The binder covered a surface of mixed character on the bacterial high-affinity branched-chain amino acid transport ATP-binding protein: exposed hydrophobic side chains on loops and helices, with charged residues among them. It was a 73-residue minibinder that met this surface with its first two helices and the loop after them.

Target sequence: MSDLLTVSDLHVNYGQIEALKGVSLRVAEGEVVAILGSNGAGKTTLMRSLSGLLRPKSGSIVYRDEELVGVRADLIVGKGIAQSPEGRRVFGTLTVEENLGLGAYTRPPAEVGTTRAEVYRMFPKLEERRAQLAGTLSGGEQQMLAIGRALMAKPRLLLLDEPSLGLAPLIVKGIFAALREIANSGVTVLVVEQNARIALKLADRGYVLEVGRIVHEDKASALLASPEVQEAYLGKSA

Starting binder: DEELVAFIMKPTNYVGDIFKRRGMSKAEMREELEDFVADLIEEFVRGPENGDAEERKEIFDKVMEKVTRRFLQ

Backbone model:
């Protein structure tokens, strides 16, 4: 399995603070990788660096044999990387269906109907409300729409920034079930999450990010079983 | 720079066409397209936290010039 994404020794400042202090990680094609950490660990900084919104001080980000450091965010989107950022807002004055159409603006028009039908199958609530203005959706439905809009671009790599944040457990369960289906279709997924248990249940492998550094890396099953991870991130166990 | 403006204009034209088909007044369309463009700029253009000051305003102004010619005249 060749790596789709390789991050090497990445140092990133956010203002005057070094938010990433030499981060290295890899994501293989078709893999689901979780990045775990509390607030302030550097998760958002990492995601913004991958999407071209923050320029690293040093290090490299290689995607499909191409360096992304210094590449503008709009050009990165064209390479098959789609992001559903934390608390991703929808375009509230557009309908659900119109929001999905925005996600497909780079795709051939003939594909759009088929891709939209797949999104509606994964998120039946979106189809039910397809003519409804997105601004009137619940937060969980807006999160589904944000993910669906990202999928409309038919990405090779999907970046998810805390998709569970602020949502009720039943809604989170539904979203993560859809993410499993997306991953099973062969989309490579990188998810950053504070909710370690749900993220590791989705993922193949995980990284633990603490204060700008990767402090653990292993298979998701091994991290779930790890005493250090259980104590710090999964709640105390006996 | 001109590439980034073109990138933002593509989804903006899609939305502008929707608003035009709805029969929005030019005043309403201006306000909605300004908000839409500002949202896209937040998503795709580096802010001052990376030392890039004023870039967002420059891109916004350039995009809204094109929006005005296409939809608001």
């Amino acid at each position: 399995m060749s790596d789709l994404l390789t991050v090497s020794d990445l140092h990133v400042n956010y203002g005057q603070i070094e938010a990433l202090k030499g981060v290295s990680l890899r994501v293989a094609e078709g893999e689901v990788v979780a990045i775990l950490g509390s607030n302030g660990a550097g998760k958002t900084t990492l995601m913004r660096s991958l999407s071209g919104l923050l320029r690293p001080k040093s290090g490299s980000i290689v995607y499909r044999d191409e360096e992304l450091v210094g590449v503008r965010a709009d050009l990165i989107v064209g390479k098959g990387i789609a992001q559903s950022p934390e608390g991703r807002r929808v375009f509230g004055t557009l309908t659900v269906e119109e929001n999905l159409g925005l996600g497909a603006y780079t795709r051939p028009p003939a594909e759009v109907g088929t891709t939209r039908a797949e999104v509606y199958r994964m998120f039946p609530k979106l189809e039910e409300r397809r003519a409804q203005l997105a601004g009137t959706l619940s937060g969980g439905e807006q999160q589904m729409l944000a993910i669906g809009r990202a999928l409309m671009a038919k990405p090779r790599l999907l970046l998810l920034d805390e998709p569970s944040l602020g949502l009720a457990p039943l809604i989170v369960k539904g979203i993560f079930a859809a993410l499993r289906e997306i991953a099973n279709s062969g989309v490579t997924v990188l998810v950053v999450e504070q909710n370690a248990r749900i993220a590791l249940k989705l993922a193949d492998r995980g990284y633990v990010l603490e204060v700008g550094r990767i402090v653990h890396e292993d298979k998701a099953s091994a991290l779930l079983a790890s005493p250090e991870v259980q104590e710090a991130y999964l709640g105390k166990s006996a | 720079d001109e590439e980034l403006v073109a990138f933002i204009m593509k989804p903006t034209n899609y939305v502008g066409d929707i608003f035009k088909r709805r029969g929005m007044s030019k005043a309403e369309m201006r306000e909605e397209l300004e908000d839409f463009v500002a949202d896209l700029i937040e998503e795709f253009v580096r802010g001052p936290e990376n030392g890039d000051a004023e870039e967002r305003k420059e891109i916004f102004d350039k995009v809204m010039e094109k929006v005005t010619r296409r939809f608001l005249q």

Structures and outcomes alike came from computer prediction, not from an assay. Each step made substitutions in the current lead, meaning the best binder so far.

## Step 1: D39F

D39, on binder helix 2, formed a salt bridge with target R89. When it came to D39F, predicted binding got better, and this variant became the current lead. The ring lay against target P85, R89 and F91, so hydrophobic contact was probably worth more here than the charge pair. An arginine offers a surface to pack against as well as a charge.

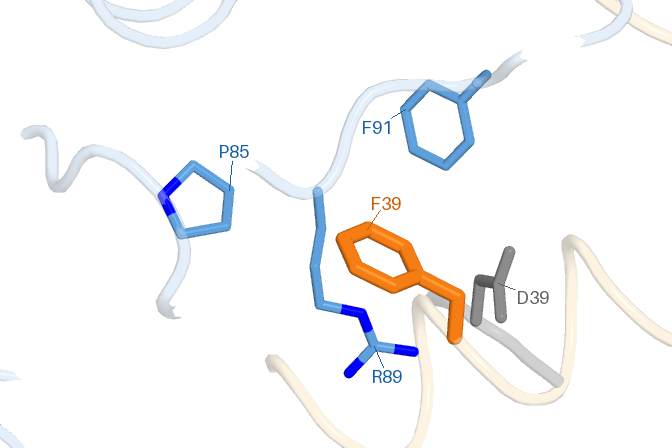
D39F beside target P85, R89 and F91, with the old side chain gray, the new one orange and target residues blue. Only one of the repeated predictions is pictured each time, with dashes for its possible hydrogen bonds; the text follows the consensus of the predictions, so the two can differ.

## Step 2: F7L/P48V

F7 on helix 1 rested against target D74 and Y105, while loop residue P48 had no lasting contact. With F7L/P48V introduced, predicted affinity fell sharply. L7 kept D74 but lost Y105, and V48 only grazed target L53 and L54. Binder R46 lost its hydrogen bond to target G52 and approached the like-charged target R48. Either the missing ring or a looser loop could have been responsible.

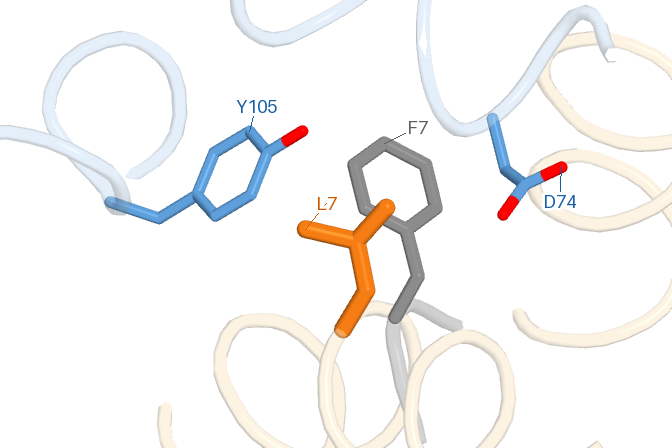
F7L with target D74 and Y105.

## Step 3: F39Y

The current lead's F39 touched target P85, R89 and F91. Under F39Y, computed affinity hardly moved, and F39 stayed. Tyrosine kept R89 and F91 but not P85, suggesting that the proline contact was dispensable.

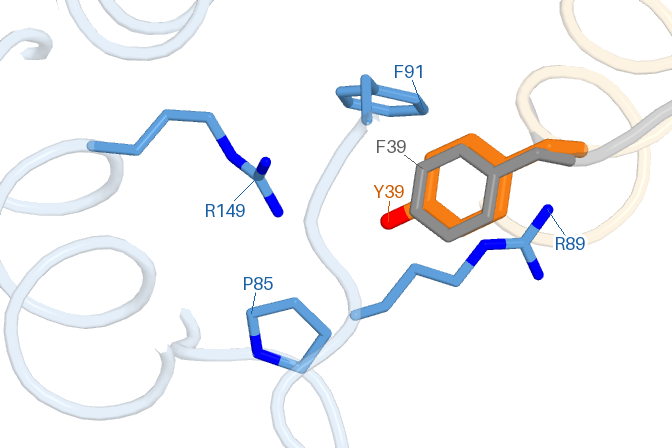
F39Y with target P85, R89, F91 and R149.

## Step 4: F36L/R56Q

F36 on helix 2 lay against target F91 and L102; R56 on helix 3 had no steady partner. Put simply, F36L/R56Q was predicted to make the binder stick about as tightly as before, and it was not kept. L36 reached only F91, and Q56 stayed off the target. A smaller hydrophobic residue apparently sufficed at 36.

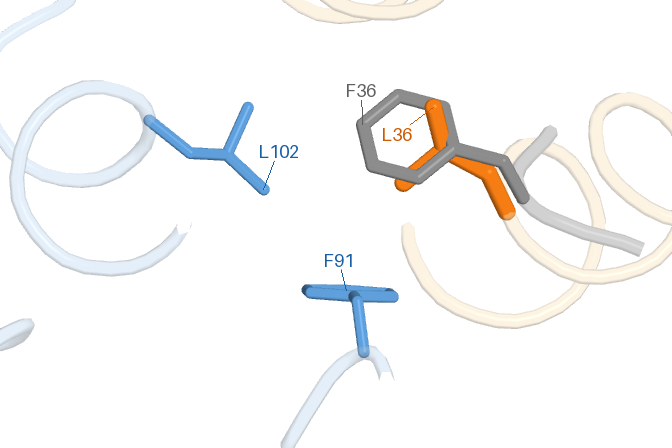
F36L with target F91 and L102.

## Step 5: R56Q

Here R56, outside the interface, was changed alone. By the model's reckoning, the R56Q variant was about as good a binder as the current lead, which stayed. Q56 again found no partner. A salt bridge between binder E42 and target R89 disappeared at no evident cost.

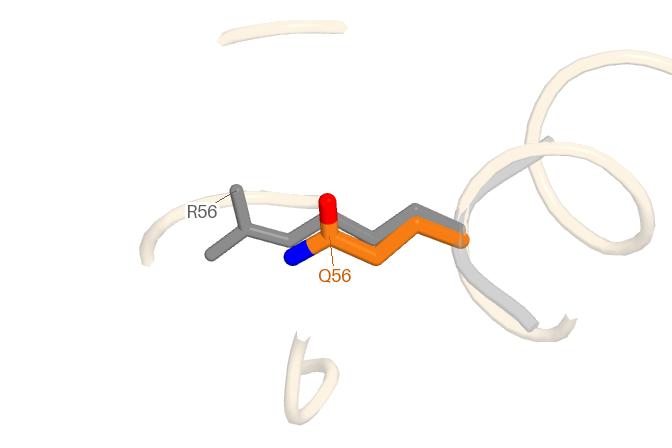
R56Q, with no target residue near enough to draw.

## Step 6: F7L/N50I

F7 touched target D74 and Y105, while loop residue N50 leaned on target L54 and hydrogen-bonded to the backbone of target R55. Relative to the current lead, F7L/N50I greatly weakened the modelled association. L7 met target A73 and D74 but missed Y105. I50, whose side chain cannot hydrogen-bond, let go of the target, and binder F44 lost target A73 and V77. Two large losses now shared F7L, which made it a suspect, but it was never tried alone.

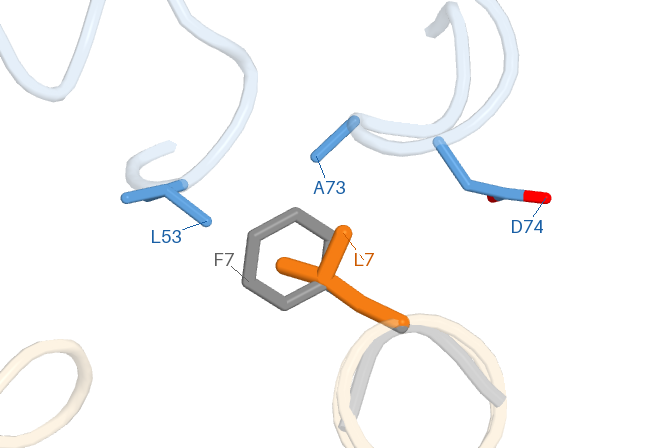
F7L with target L53, A73 and D74, the old binder overlaid on the new pose.

## Step 7: Y14F/E49Q

Binder Y14, on helix 1, hydrogen-bonded to the backbone of target E98 and covered target G101 and L102. Loop residue E49 touched the target's own Y14 and L54. As for Y14F/E49Q, predicted binding got worse. F14 kept the packing but, lacking a hydroxyl, lost the bond. Q49 kept L54 and exchanged target Y14 for a hydrogen bond to the backbone of target N13. The lost hydroxyl was a plausible cause, though other loop contacts shifted too.

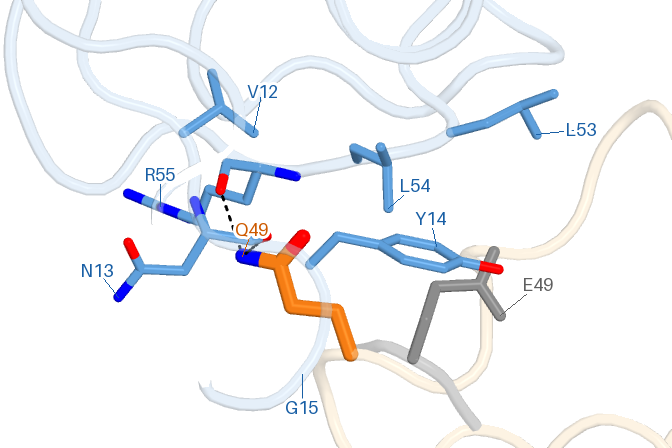
E49Q with nearby target residues, including N13, Y14 and L54.

## Step 8: F39Y/N50Q

F39 sat on target P85, R89 and F91, and N50 held target L54 and the R55 backbone. With F39Y/N50Q introduced, expected affinity held steady, leaving the current lead in place. Y39 behaved as before, and Q50 preserved both contacts. Either amide length seemed able to serve this backbone site.

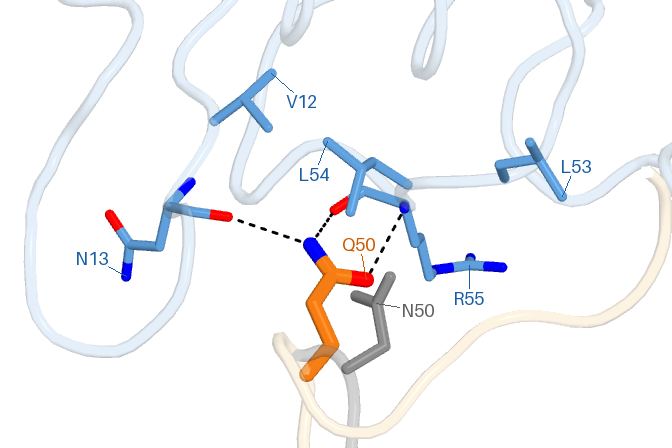
N50Q with target V12, N13, L53, L54 and R55.

## Step 9: F39L/F44Y

On helix 2, F39 contacted target P85, R89 and F91, and F44 contacted target A73 and V77. Under F39L/F44Y, predicted affinity moved downward. L39 retained R89 and F91, while Y44 added target D74. Elsewhere, binder Y14 lost its hydrogen bond and binder E49 lost target L54. Since losing P85 had been harmless earlier, the extra hydroxyl at 44 may have unsettled the fit, but neither substitution was isolated.

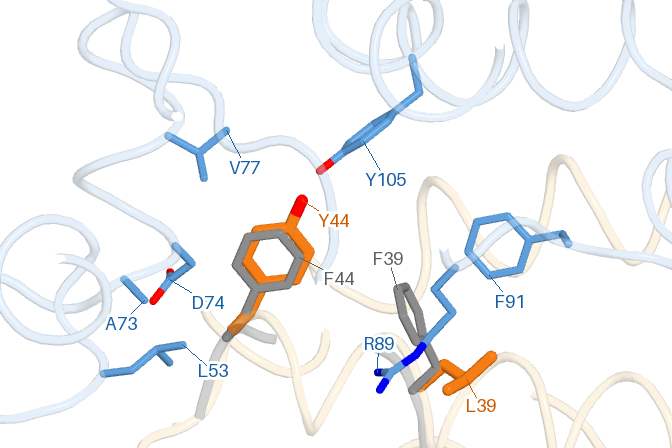
F44Y and F39L with target residues including A73, D74, V77, R89 and F91.

## Step 10: L4V

L4, near the start of helix 1, touched target D74. In short, L4V left the modelled binder sticking much as before, and L4 stayed. Valine rested on target R72 instead, so this position seemed to allow some freedom in shape.

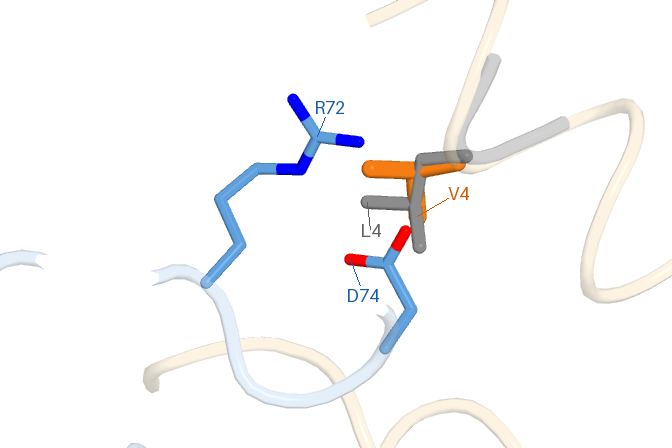
L4V with target R72 and D74.

## Step 11: L4D/F19A

L4 touched target D74, and F19, further along helix 1, covered target T93 and L94. The model reckoned L4D/F19A a far weaker binder than the current lead. D4 gained a salt bridge with target R72 but sat near the negative D74, and A19 made no lasting contact. Charge repulsion, the uncovered hydrophobic patch or both probably outweighed the new bridge.

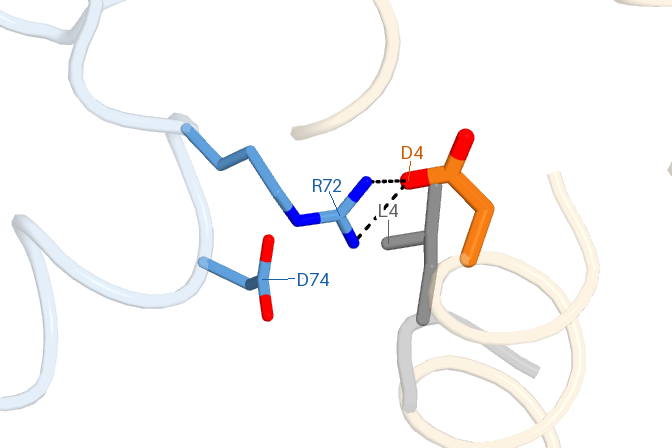
L4D with target R72 and D74.

## Step 12: V15L/E42K

V15 on helix 1 fitted against target L94 and L102, and E42 on helix 2 paired with target R89. When it came to V15L/E42K, computed binding got worse. L15 kept only L94, while K42 lost the salt bridge and merely brushed target L53. That bridge had vanished harmlessly in step 5, so a poorer fit at 15 or the reversed charge itself seemed a likelier explanation.

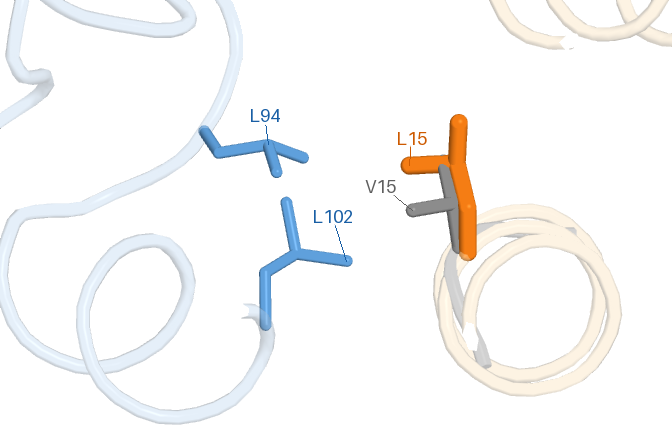
V15L with target L94 and L102.

## Step 13: K10L

In the current lead, K10 on helix 1 only skimmed target Y105. With K10L introduced, predicted affinity fell. L10 had no steady contact, and binder R46 lost its hydrogen bond to the backbone of target G52. These small changes did not clearly explain the result.

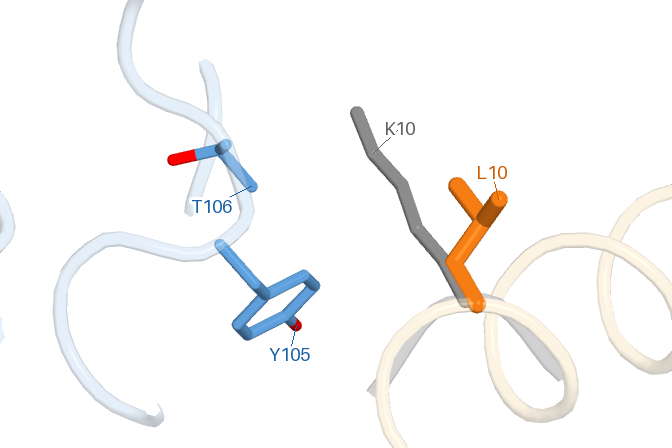
K10L with target Y105 and T106.

## Step 14: F7K/F39Y

F7 lay on target D74 and Y105, and F39 on target P85, R89 and F91. Under F7K/F39Y, modelled affinity stayed about level, and the pair was not adopted. Y39 again kept R89 and F91. K7 lost Y105 and sat near the positive target R72, which lost its bridge to binder E3. However, K7 formed its own salt bridge with D74, perhaps compensating for the missing ring as leucine could not.

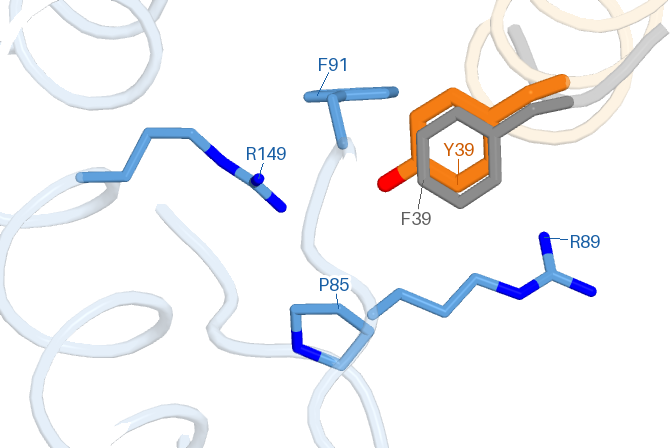
F39Y alongside target P85, R89, F91 and R149.

## Step 15: F39I

This substitution removed the ring that met target P85, R89 and F91. Put simply, F39I was expected to leave the binder sticking about as well, and F39 remained. Isoleucine still reached R89 and F91, suggesting that this site called for hydrophobic bulk, aromatic or not.

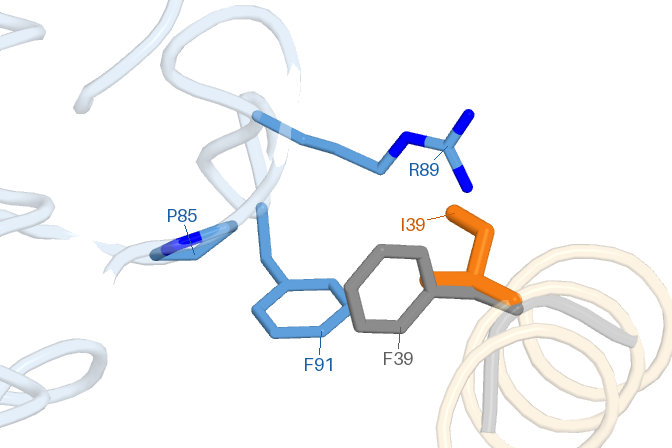
F39I with target P85, R89 and F91.

## Step 16: I8L/R46P

I8 on helix 1 had no regular target partner. Loop residue R46 hydrogen-bonded to the backbone of target G52 and lay against target L53 and R55, close to the latter's positive charge. Relative to the current lead, I8L/R46P strengthened the predicted association, and both substitutions were carried forward. L8 stayed off the target, P46 lightly touched G52 and L53, and binder V15 lost target L102. Relief of repulsion or a stiffer loop might have outweighed the lost contacts, though a contribution from I8L could not be excluded.

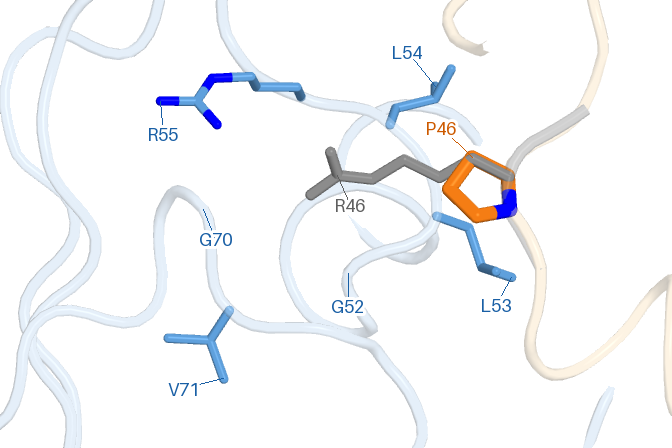
R46P with target residues including G52, L53, L54 and R55.

## What the target wanted

The best design overall carried I8L/D39F/R46P. It was predicted to bind better than the starting binder, with a confidently modelled interface.

Final binder: DEELVAFLMKPTNYVGDIFKRRGMSKAEMREELEDFVAFLIEEFVPGPENGDAEERKEIFDKVMEKVTRRFLQ

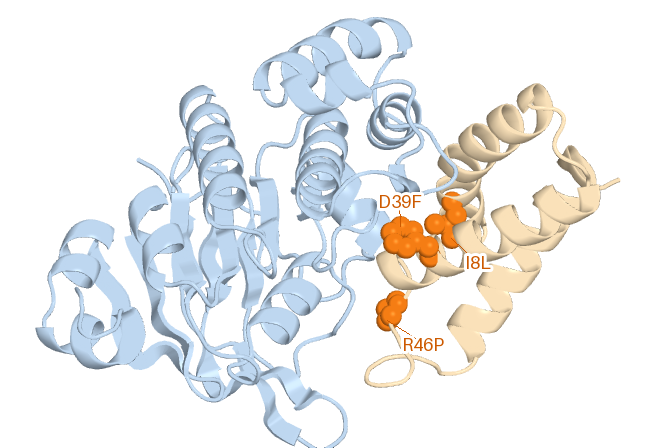
The final complex, with the target pale blue, the binder pale orange and the I8L/D39F/R46P side chains as orange spheres.

The predictions favored broad hydrophobic coverage. On binder helix 1, Y14, V15, I18 and F19 covered the target patch around L94, E98 and L102, while F7 and P11 met target Y105. On helix 2, F36 and F39 met target F91, and F44 covered target A73 and V77. Position 39 gave the clearest lesson: phenylalanine beat a salt-bridging aspartate, and tyrosine or isoleucine did about as well as phenylalanine.

Polar contacts completed the modelled interface. Binder Y14 and an amide at 50 bonded to the target backbone. Binder E3, R22 and E32 engaged target R72, E98 and T93 respectively, though these three positions were never varied. At 46, beside target R55, proline was favored over arginine, at least together with I8L.

The predictions argued against K10L directly. With less certainty, because the substitutions came in pairs, they also argued against leucine at 7 (where lysine was tolerated), removing the hydroxyl at 14 or adding one at 44, enlarging 15, shrinking 19, losing the amide at 50, and placing like charges near target D74 or R89.